Nanobody design review: HotDog ACOT-type domain-containing protein

The target is a HotDog ACOT-type domain-containing protein.

Target sequence: MDLKNMGEPKIKIVAMPRDTNPAGNIFGGWILAQIDKAGAVAAREVAPIRVVTISFKEVIFKEPVFVGDLVSCYAKIIGVGKTSIRVKVDVIVQRLNEDNKVVKIPVTSAEVTYVSVDRAGNKRVIDEDLKKLCGF

Starting nanobody, numbered sequentially along the chain: QVKLQQSGGGLVQPGGSLRLSCAASESISKYSQWGWYRQAPGNQRELVATILSRDTAYYADSVKGRFTISRDNAKNTVYLQMNNLEPGDTAVYYCNLQYGSKSGKVYSYWGQGTQVTVSS

Predicted complex (target, then binder):
């Protein structure tokens, strides 16, 4: 993974004590919540009113997350259908190593599918001009 | 493997104070986090306080302002000063040291546990 070319994260947040499991690792459900938020932010480029999360697939927990980690979620639209949006999300943490240097560690990846909806929650066909503008 | 020996617990009345100690069998300066967890009867273990390598401390909301975590590298010991104790603080307290390798992989080591009981 080329960390230099990922652009700006959609979510950047410090992992806190309230989100730990009994072993002291950050709870996987908390990580998934950050992934969902990041994917929804990206999906708004083609679905500006509202999105609804439909599914997660290929969730890969590569490394644990710990209190104090700076968690960055990078989200990119990888497909746009009539009302659906597929987003790839990559999660990178920053932490200090034994030499007190910041290291970046890929910790989780997932693909999330959203559906475009109006304010009432009904499916909304994605504007073809917006699809085209975002390269789809 | 580091051995962690805890002491300092006991029975105390509400409003009282205790100081927990966790003495390590080797230098603690090499570690990346130094922390305390607790487990109350019927509950899962939860983080109470931790210090990161840049001396940033995090506290659980329930203990902020009452508990202070510290470490003394010369004595290879981690402390938890507990003031204004409440019955809800009754638990077994565990010290935890985390080692961050050069690559950033984290290894975790636990003390044996120390009972703290707060009752009138």
């Amino acid at each position: 993974m080329d960390l230099k070319n990922m652009g700006e994260p959609k979510i950047k947040i410090v992992a806190m004590p309230r989100d730990t499991n009994p072993a002291g690792n950050i709870f996987g459900g908390w990580i998934l919540a950050q992934i969902d938020k990041a994917g929804a932010v990206a999906a708004r480029e083609v679905a500006p009113i509202r999105v609804v999360t439909i599914s997660f697939k290929e969730v890969i927990f590569k490394e644990p997350v710990f209190v104090g980690d700076l968690v960055s979620c990078y989200a990119k639209i990888i497909g746009v259908g009539k009302t659906s949006i597929r987003v790839k999300v990559d999660v990178i943490v920053q932490r200090l190593n034994e030499d007190n240097k910041v290291v970046k560690i890929p910790v989780t990846s997932a693909e999330v599918t959203y559906v475009s909806v109006d304010r009432a929650g009904n499916k909304r066909v994605i504007d073809e001009d917006l699809k085209k503008l975002c390269g789809f | 493997q580091v051995k962690l020996q805890q002491s300092g617990g006991g029975l105390v009345q509400p409003g009282g104070s205790l100081r927990l100690s966790c003495a390590a069998s080797e230098s603690i300066s090499k570690y990346s986090q130094w922390g305390w967890y607790r487990q109350a009867p019927g509950n899962q273990r939860e983080l109470v306080a931790t210090i990161l390598s840049r001396d940033t401390a995090y506290y659980a909301d329930s203990v902020k302002g009452r508990f202070t975590i510290s470490r003394d590298n010369a004595k290879n010991t981690v402390y938890l000063q507990m003031n204004n104790l409440e019955p809800g603080d009754t638990a077994v307290y565990y010290c935890n040291l985390q080692y961050g390798s050069k690559s950033g992989k984290v290894y975790s080591y636990w003390g044996q546990g120390t009972q703290v009981t707060v009752s009138s």

All structures and binding effects here are computed estimates that await experimental confirmation.

1. With the nanobody's tyrosine 58 changed to lysine, predicted binding falls sharply. In CDR2, Tyr58 lies against target Val14, Met16, Pro17, Val67 and Gly68, a largely nonpolar patch that probably suits a ring better than a charge. The candidate cannot be placed reliably on the target, so the starting sequence remains the working design.

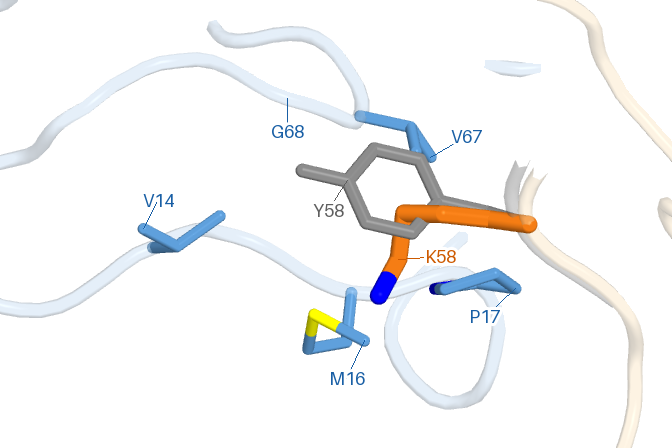
Tyrosine 58 (gray) to lysine (orange), overlaid on the earlier pose, with target Val14, Met16, Pro17, Val67 and Gly68 in blue. Each close-up shows one of several predicted models, with close polar atoms joined by dashes; only those that persist from model to model count as bonds in the text.

2. Against the working design, the candidate changing glutamine 33 to asparagine and serine 108 to glutamine wins on predicted affinity. Asn33 in CDR1 preserves a hydrogen bond to the target's Val67 backbone. Gln108 in CDR3 adds one to the target's Ala23 backbone, where serine had no lasting contact. The longer reach may explain the gain, though neither substitution is tested alone. Both are kept.

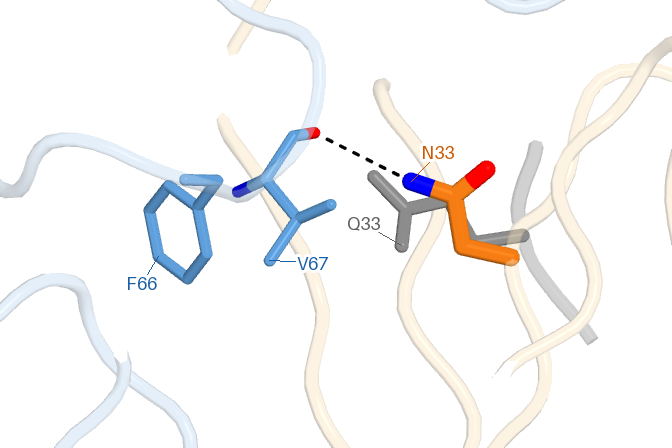
Glutamine 33 to asparagine, beside target Phe66 and Val67.

3. Modeled here is glycine 100 to alanine in CDR3, which appears to leave binding about the same. Either residue forms a backbone hydrogen bond with target Glu98. Binder Tyr99 and Lys102 gain contacts with that glutamate, perhaps offset by packing lost at binder Ser29 and Tyr31. The working design stands.

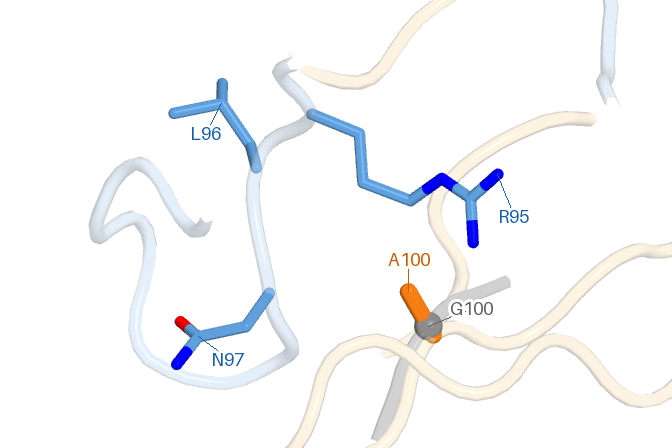
Glycine 100 to alanine, near target Arg95, Leu96 and Asn97.

4. With serine 29 to glutamate and glycine 100 to tryptophan in place, predicted binding drops steeply. Both original residues, in CDR1 and CDR3 respectively, hydrogen-bond to the target's Glu98 backbone. No dependable complex emerges, so charge repulsion and crowding by tryptophan are only possible causes. Neither is kept.

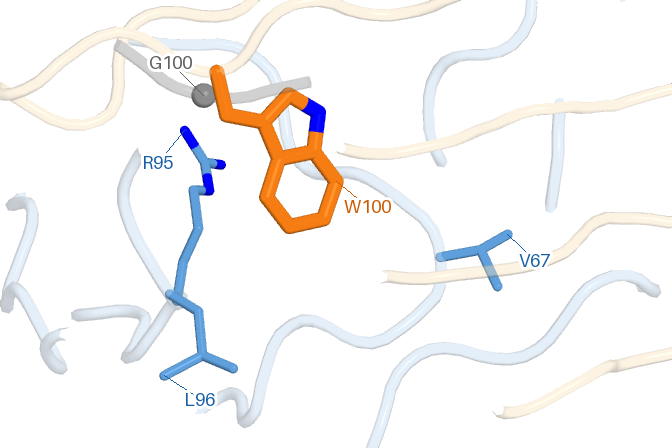
Glycine 100 to tryptophan, with target Val67, Arg95 and Leu96.

5. Against the working design, tyrosine 31 to tryptophan with serine 103 to tyrosine loses on predicted affinity. The CDR1 ring shifts from target Asp99 and Asn100 to Arg95, Leu96 and Asn97, hydrogen-bonding to the Leu96 backbone. In CDR3, Ser103 grazes target Val103 and Ile105, whereas tyrosine finds no stable partner. The new contacts apparently fail to replace the old, and the pair is dropped.

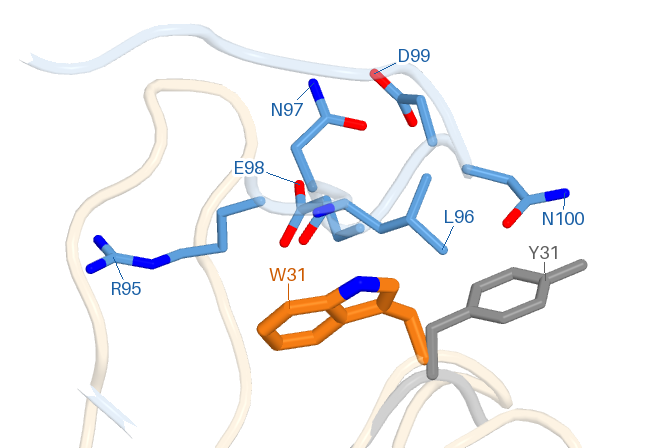
Tyrosine 31 to tryptophan, along target Arg95 through Asn100.

6. This candidate models lysine 102 to isoleucine and valine 106 to alanine, both in CDR3, and appears to impair binding severely. Lys102 rests against target Glu98 and Asp99, its backbone bonding to Asn97, while binder Val106 meets target Phe66 and Arg95. Removing a positive charge beside acidic residues may hurt, but the candidate's placement is uncertain. It is set aside.

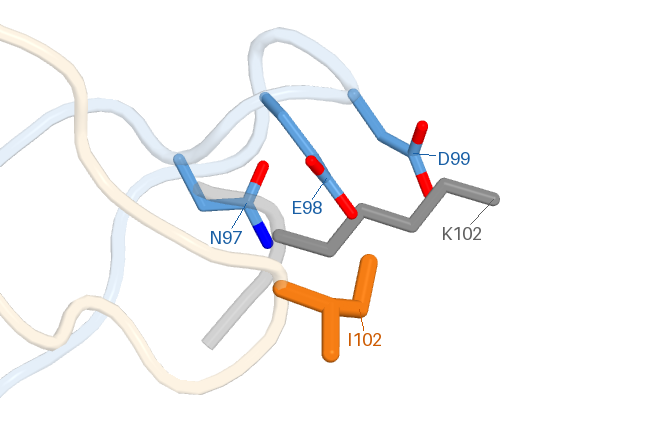
Lysine 102 to isoleucine, beside target Asn97, Glu98 and Asp99.

7. With tyrosine 31 to tryptophan and lysine 102 to histidine in place, predicted binding falls. Trp31 still touches target Asn100 but loses Asp99. His102 keeps the backbone bond to target Asn97 and adds hydrogen bonds to Glu98 and Asp99. Histidine's mostly neutral ring or tryptophan's bulk could outweigh those bonds. Neither is retained.

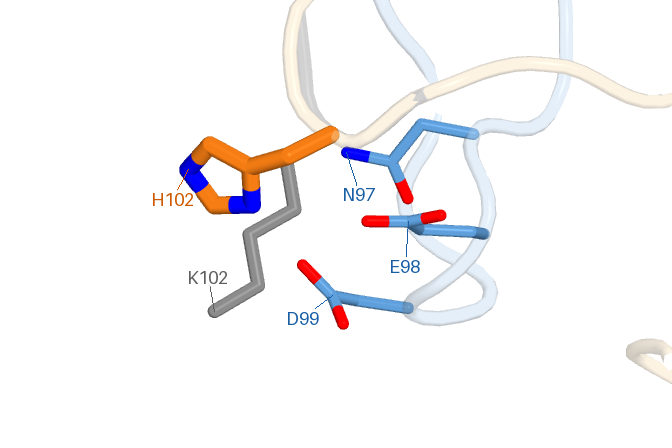
Lysine 102 to histidine, with target Asn97, Glu98 and Asp99.

8. Against the working design, arginine 54 to tyrosine with glutamine 108 to serine loses heavily on predicted affinity. Arg54 in CDR2 has no persistent contact, while the return to serine presumably forfeits the bond to target Ala23. Without a trustworthy structure or separate tests, neither can take the blame. Both are discarded.

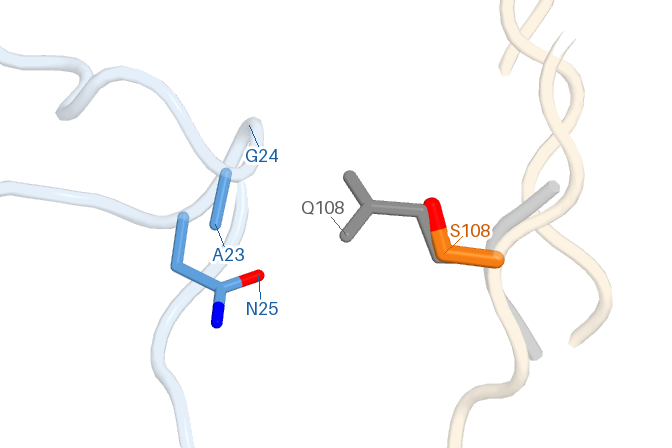
Glutamine 108 to serine, near target Ala23, Gly24 and Asn25.

9. Modeled next are serine 103 to threonine and glycine 104 to leucine, which appear to weaken binding greatly. In CDR3, Ser103 only brushes the target, but the Gly104 backbone hydrogen-bonds to target Arg95, suggesting it is the more sensitive position. The candidate has no convincing binding mode and is dropped.

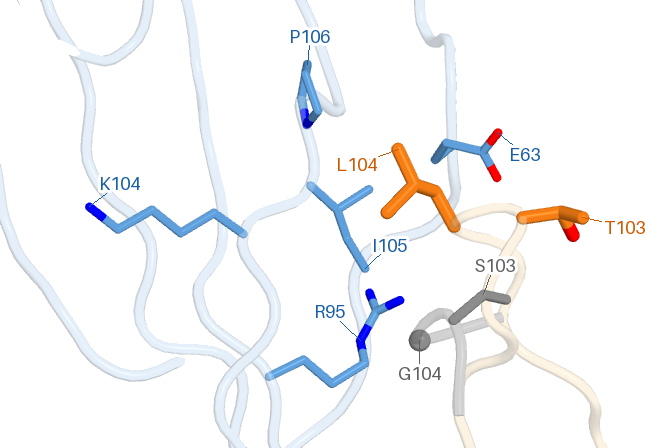
Serine 103 to threonine and glycine 104 to leucine, overlaid on the earlier pose near target Glu63, Arg95 and Ile105.

10. With glycine 104 to leucine alone, predicted binding falls sharply. Again no reliable complex forms in the model, so leucine is enough to cause the loss. The loop may need glycine's small size or flexibility to approach target Arg95. Glycine stays.

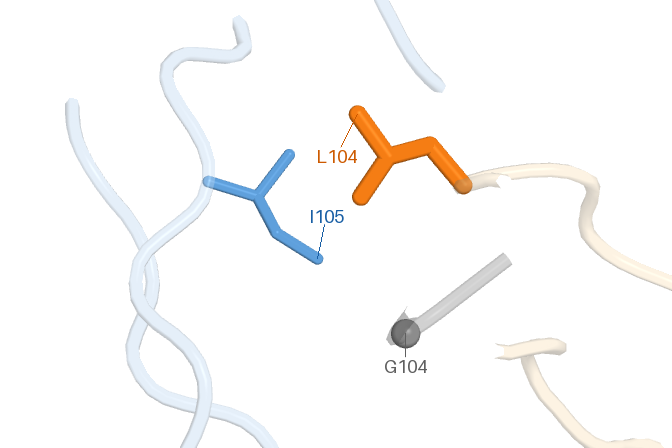
Glycine 104 to leucine, overlaid on the earlier pose beside target Ile105.

11. Against the working design, serine 29 to tyrosine with serine 101 to histidine roughly ties on predicted affinity. Tyr29 gives up serine's contacts with target Glu98, while CDR3 position 101 skims target Asn97 and Glu98 as before. New Glu98 contacts from binder Tyr99 and Lys102 may compensate. Nothing is carried forward.

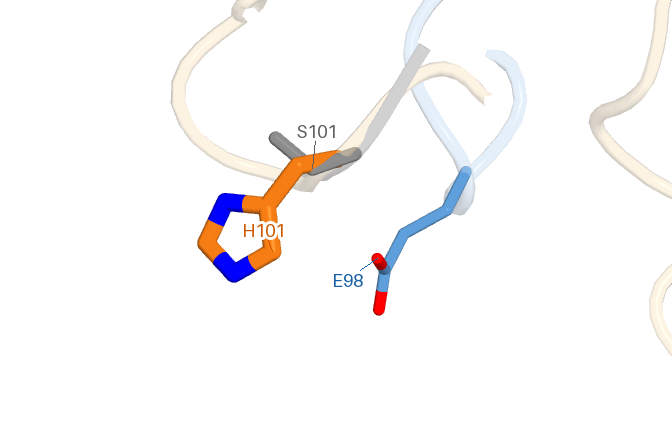
Serine 101 to histidine, beside target Glu98.

12. This model changes glutamine 98 to phenylalanine and glycine 100 to arginine, and binding appears to suffer badly. In CDR3, Phe98 lies against target Gly24 and Phe66 but lacks glutamine's hydrogen bond to the Gly24 backbone. Arg100 keeps its bond with target Glu98 and adds contacts with Arg95 and Leu96. The contacts do not readily explain so large a loss. Both are rejected.

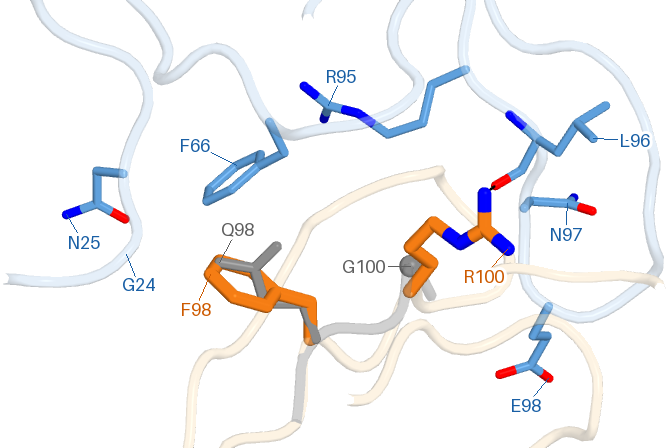
Glutamine 98 to phenylalanine and glycine 100 to arginine, with target Gly24, Phe66 and Arg95 through Glu98.

13. With valine 106 to aspartate in place, predicted binding falls. Contact with target Phe66 and Arg95 disappears, as do backbone bonds from binder Lys102 and Gly104 to target Asn97 and Arg95. A carboxylate probably fits poorly beside the aromatic ring and unsettles the loop. The working design is unchanged.

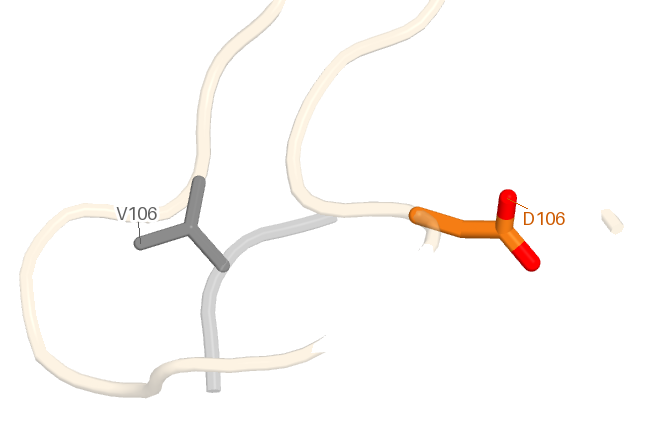
Valine 106 to aspartate, with the earlier binder overlaid on the new pose.

14. Against the working design, glycine 100 to threonine with valine 106 to alanine wins on predicted affinity. Thr100 retains the backbone bond with target Glu98, hydrogen-bonds to Arg95 and touches Asn97. Ala106 stays against target Phe66 and exchanges Arg95 for Pro64. These compact side chains may seat CDR3 better, although their contributions cannot be separated. Both are kept.

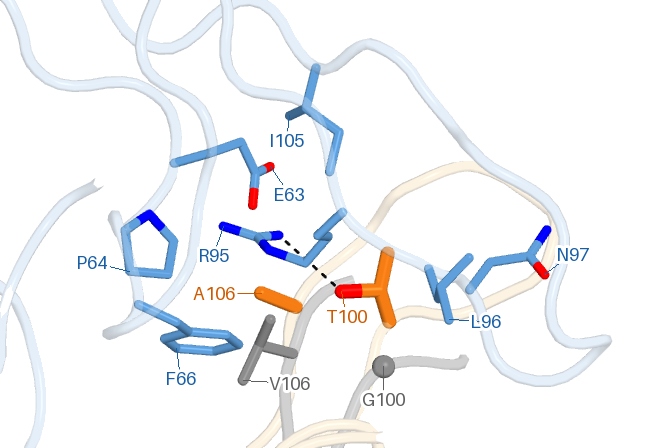
Glycine 100 to threonine and valine 106 to alanine, with target Pro64, Phe66, Arg95 and Asn97.

15. Modeled here are asparagine 33 to lysine and glycine 104 to isoleucine, which appear to impair binding severely. Asn33 bonds to the target's Val67 backbone, and binder Gly104 now only grazes target Glu63 and Ile105. The candidate's position is unresolved. Bulk at 104 is suspect, given leucine's effect, but lysine may contribute. Neither is adopted.

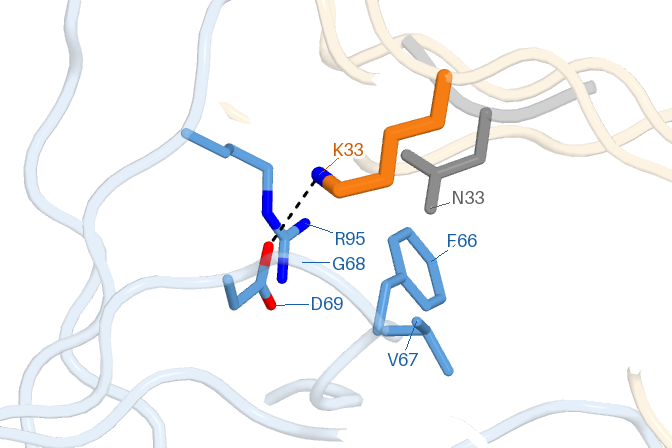
Asparagine 33 to lysine, near target Phe66 through Asp69 and Arg95.

16. With leucine 52 to tyrosine in place, predicted binding rises. This CDR2 leucine scarcely reaches target Val67 and Gly68, whereas tyrosine settles against both and Pro17, probably filling the space better. Binder Arg54 and Gln98 gain hydrogen bonds to target Asn100 and Asn25 respectively, while binder Tyr58 and Gln108 shed some contacts. Tyr52 joins the working design.

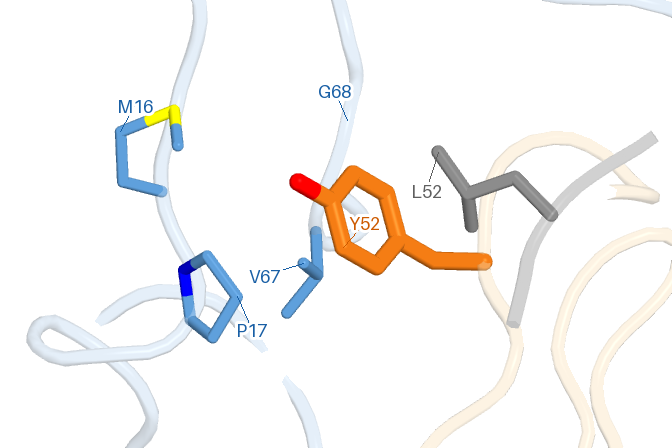
Leucine 52 to tyrosine, with target Met16, Pro17, Val67 and Gly68.

17. Against the working design, tyrosine 52 to phenylalanine with tyrosine 58 to leucine loses on predicted affinity. Phe52 keeps target Val67 and Gly68 but leaves Pro17, while binder Leu58 touches target Met16 as well as Pro17. The bonds just gained by binder Arg54 and Gln98 vanish, which may outweigh extra packing from binder Leu47 and Thr50. Both tyrosines stay.

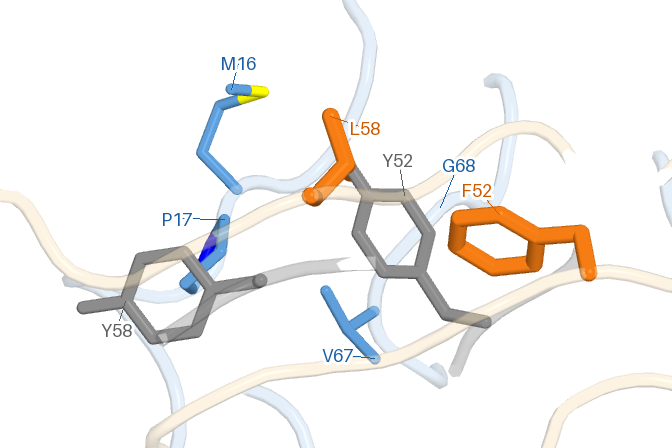
Tyrosine 52 to phenylalanine and tyrosine 58 to leucine, with target Met16, Pro17, Val67 and Gly68.

Candidate 16 is the best overall, carrying Asn33, Tyr52, Thr100, Ala106 and Gln108, and is predicted to bind far better than the starting nanobody.

Final sequence: QVKLQQSGGGLVQPGGSLRLSCAASESISKYSNWGWYRQAPGNQRELVATIYSRDTAYYADSVKGRFTISRDNAKNTVYLQMNNLEPGDTAVYYCNLQYTSKSGKAYQYWGQGTQVTVSS

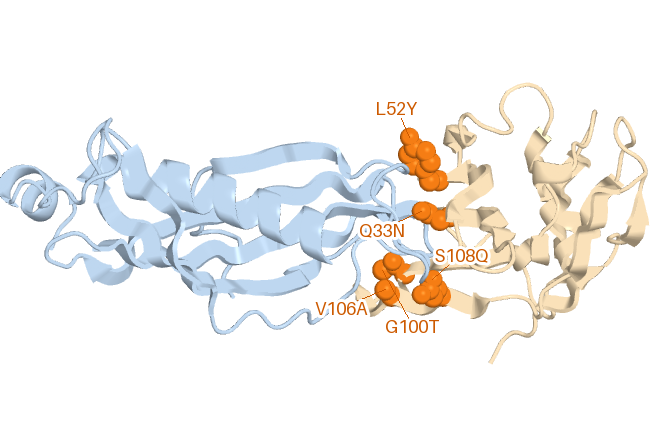
The final complex, with the target pale blue, the nanobody pale orange and substituted side chains as orange spheres.

The predictions favor a binder that covers the target's nonpolar patch around Pro17, Val67 and Gly68 and hydrogen-bonds to nearby backbone. Binder Tyr52 and Tyr58 supply aromatic cover, while the amides of binder Asn33, Gln98 and Gln108 reach target Val67, Gly24 and Ala23. Framework Tyr37, Gln44, Arg45 and Trp110 lie along target Pro22 through Gly24, though none is varied here.

In CDR3, the models favor compact, polar Thr100 against target Arg95, Asn97 and Glu98, together with small, nonpolar Ala106 beside target Phe66. Positive charges face acidic ones, with binder Lys102 beside target Glu98 and Asp99, and binder Lys105 forming a salt bridge with target Glu63. Binder position 104 is best left as glycine.

The clearest binder choices to avoid are lysine at 58, leucine at 104 and aspartate at 106, each predicted to weaken binding on its own. Large residues at 100 and tryptophan at 31 also look unfavorable, but only on the evidence of paired substitutions.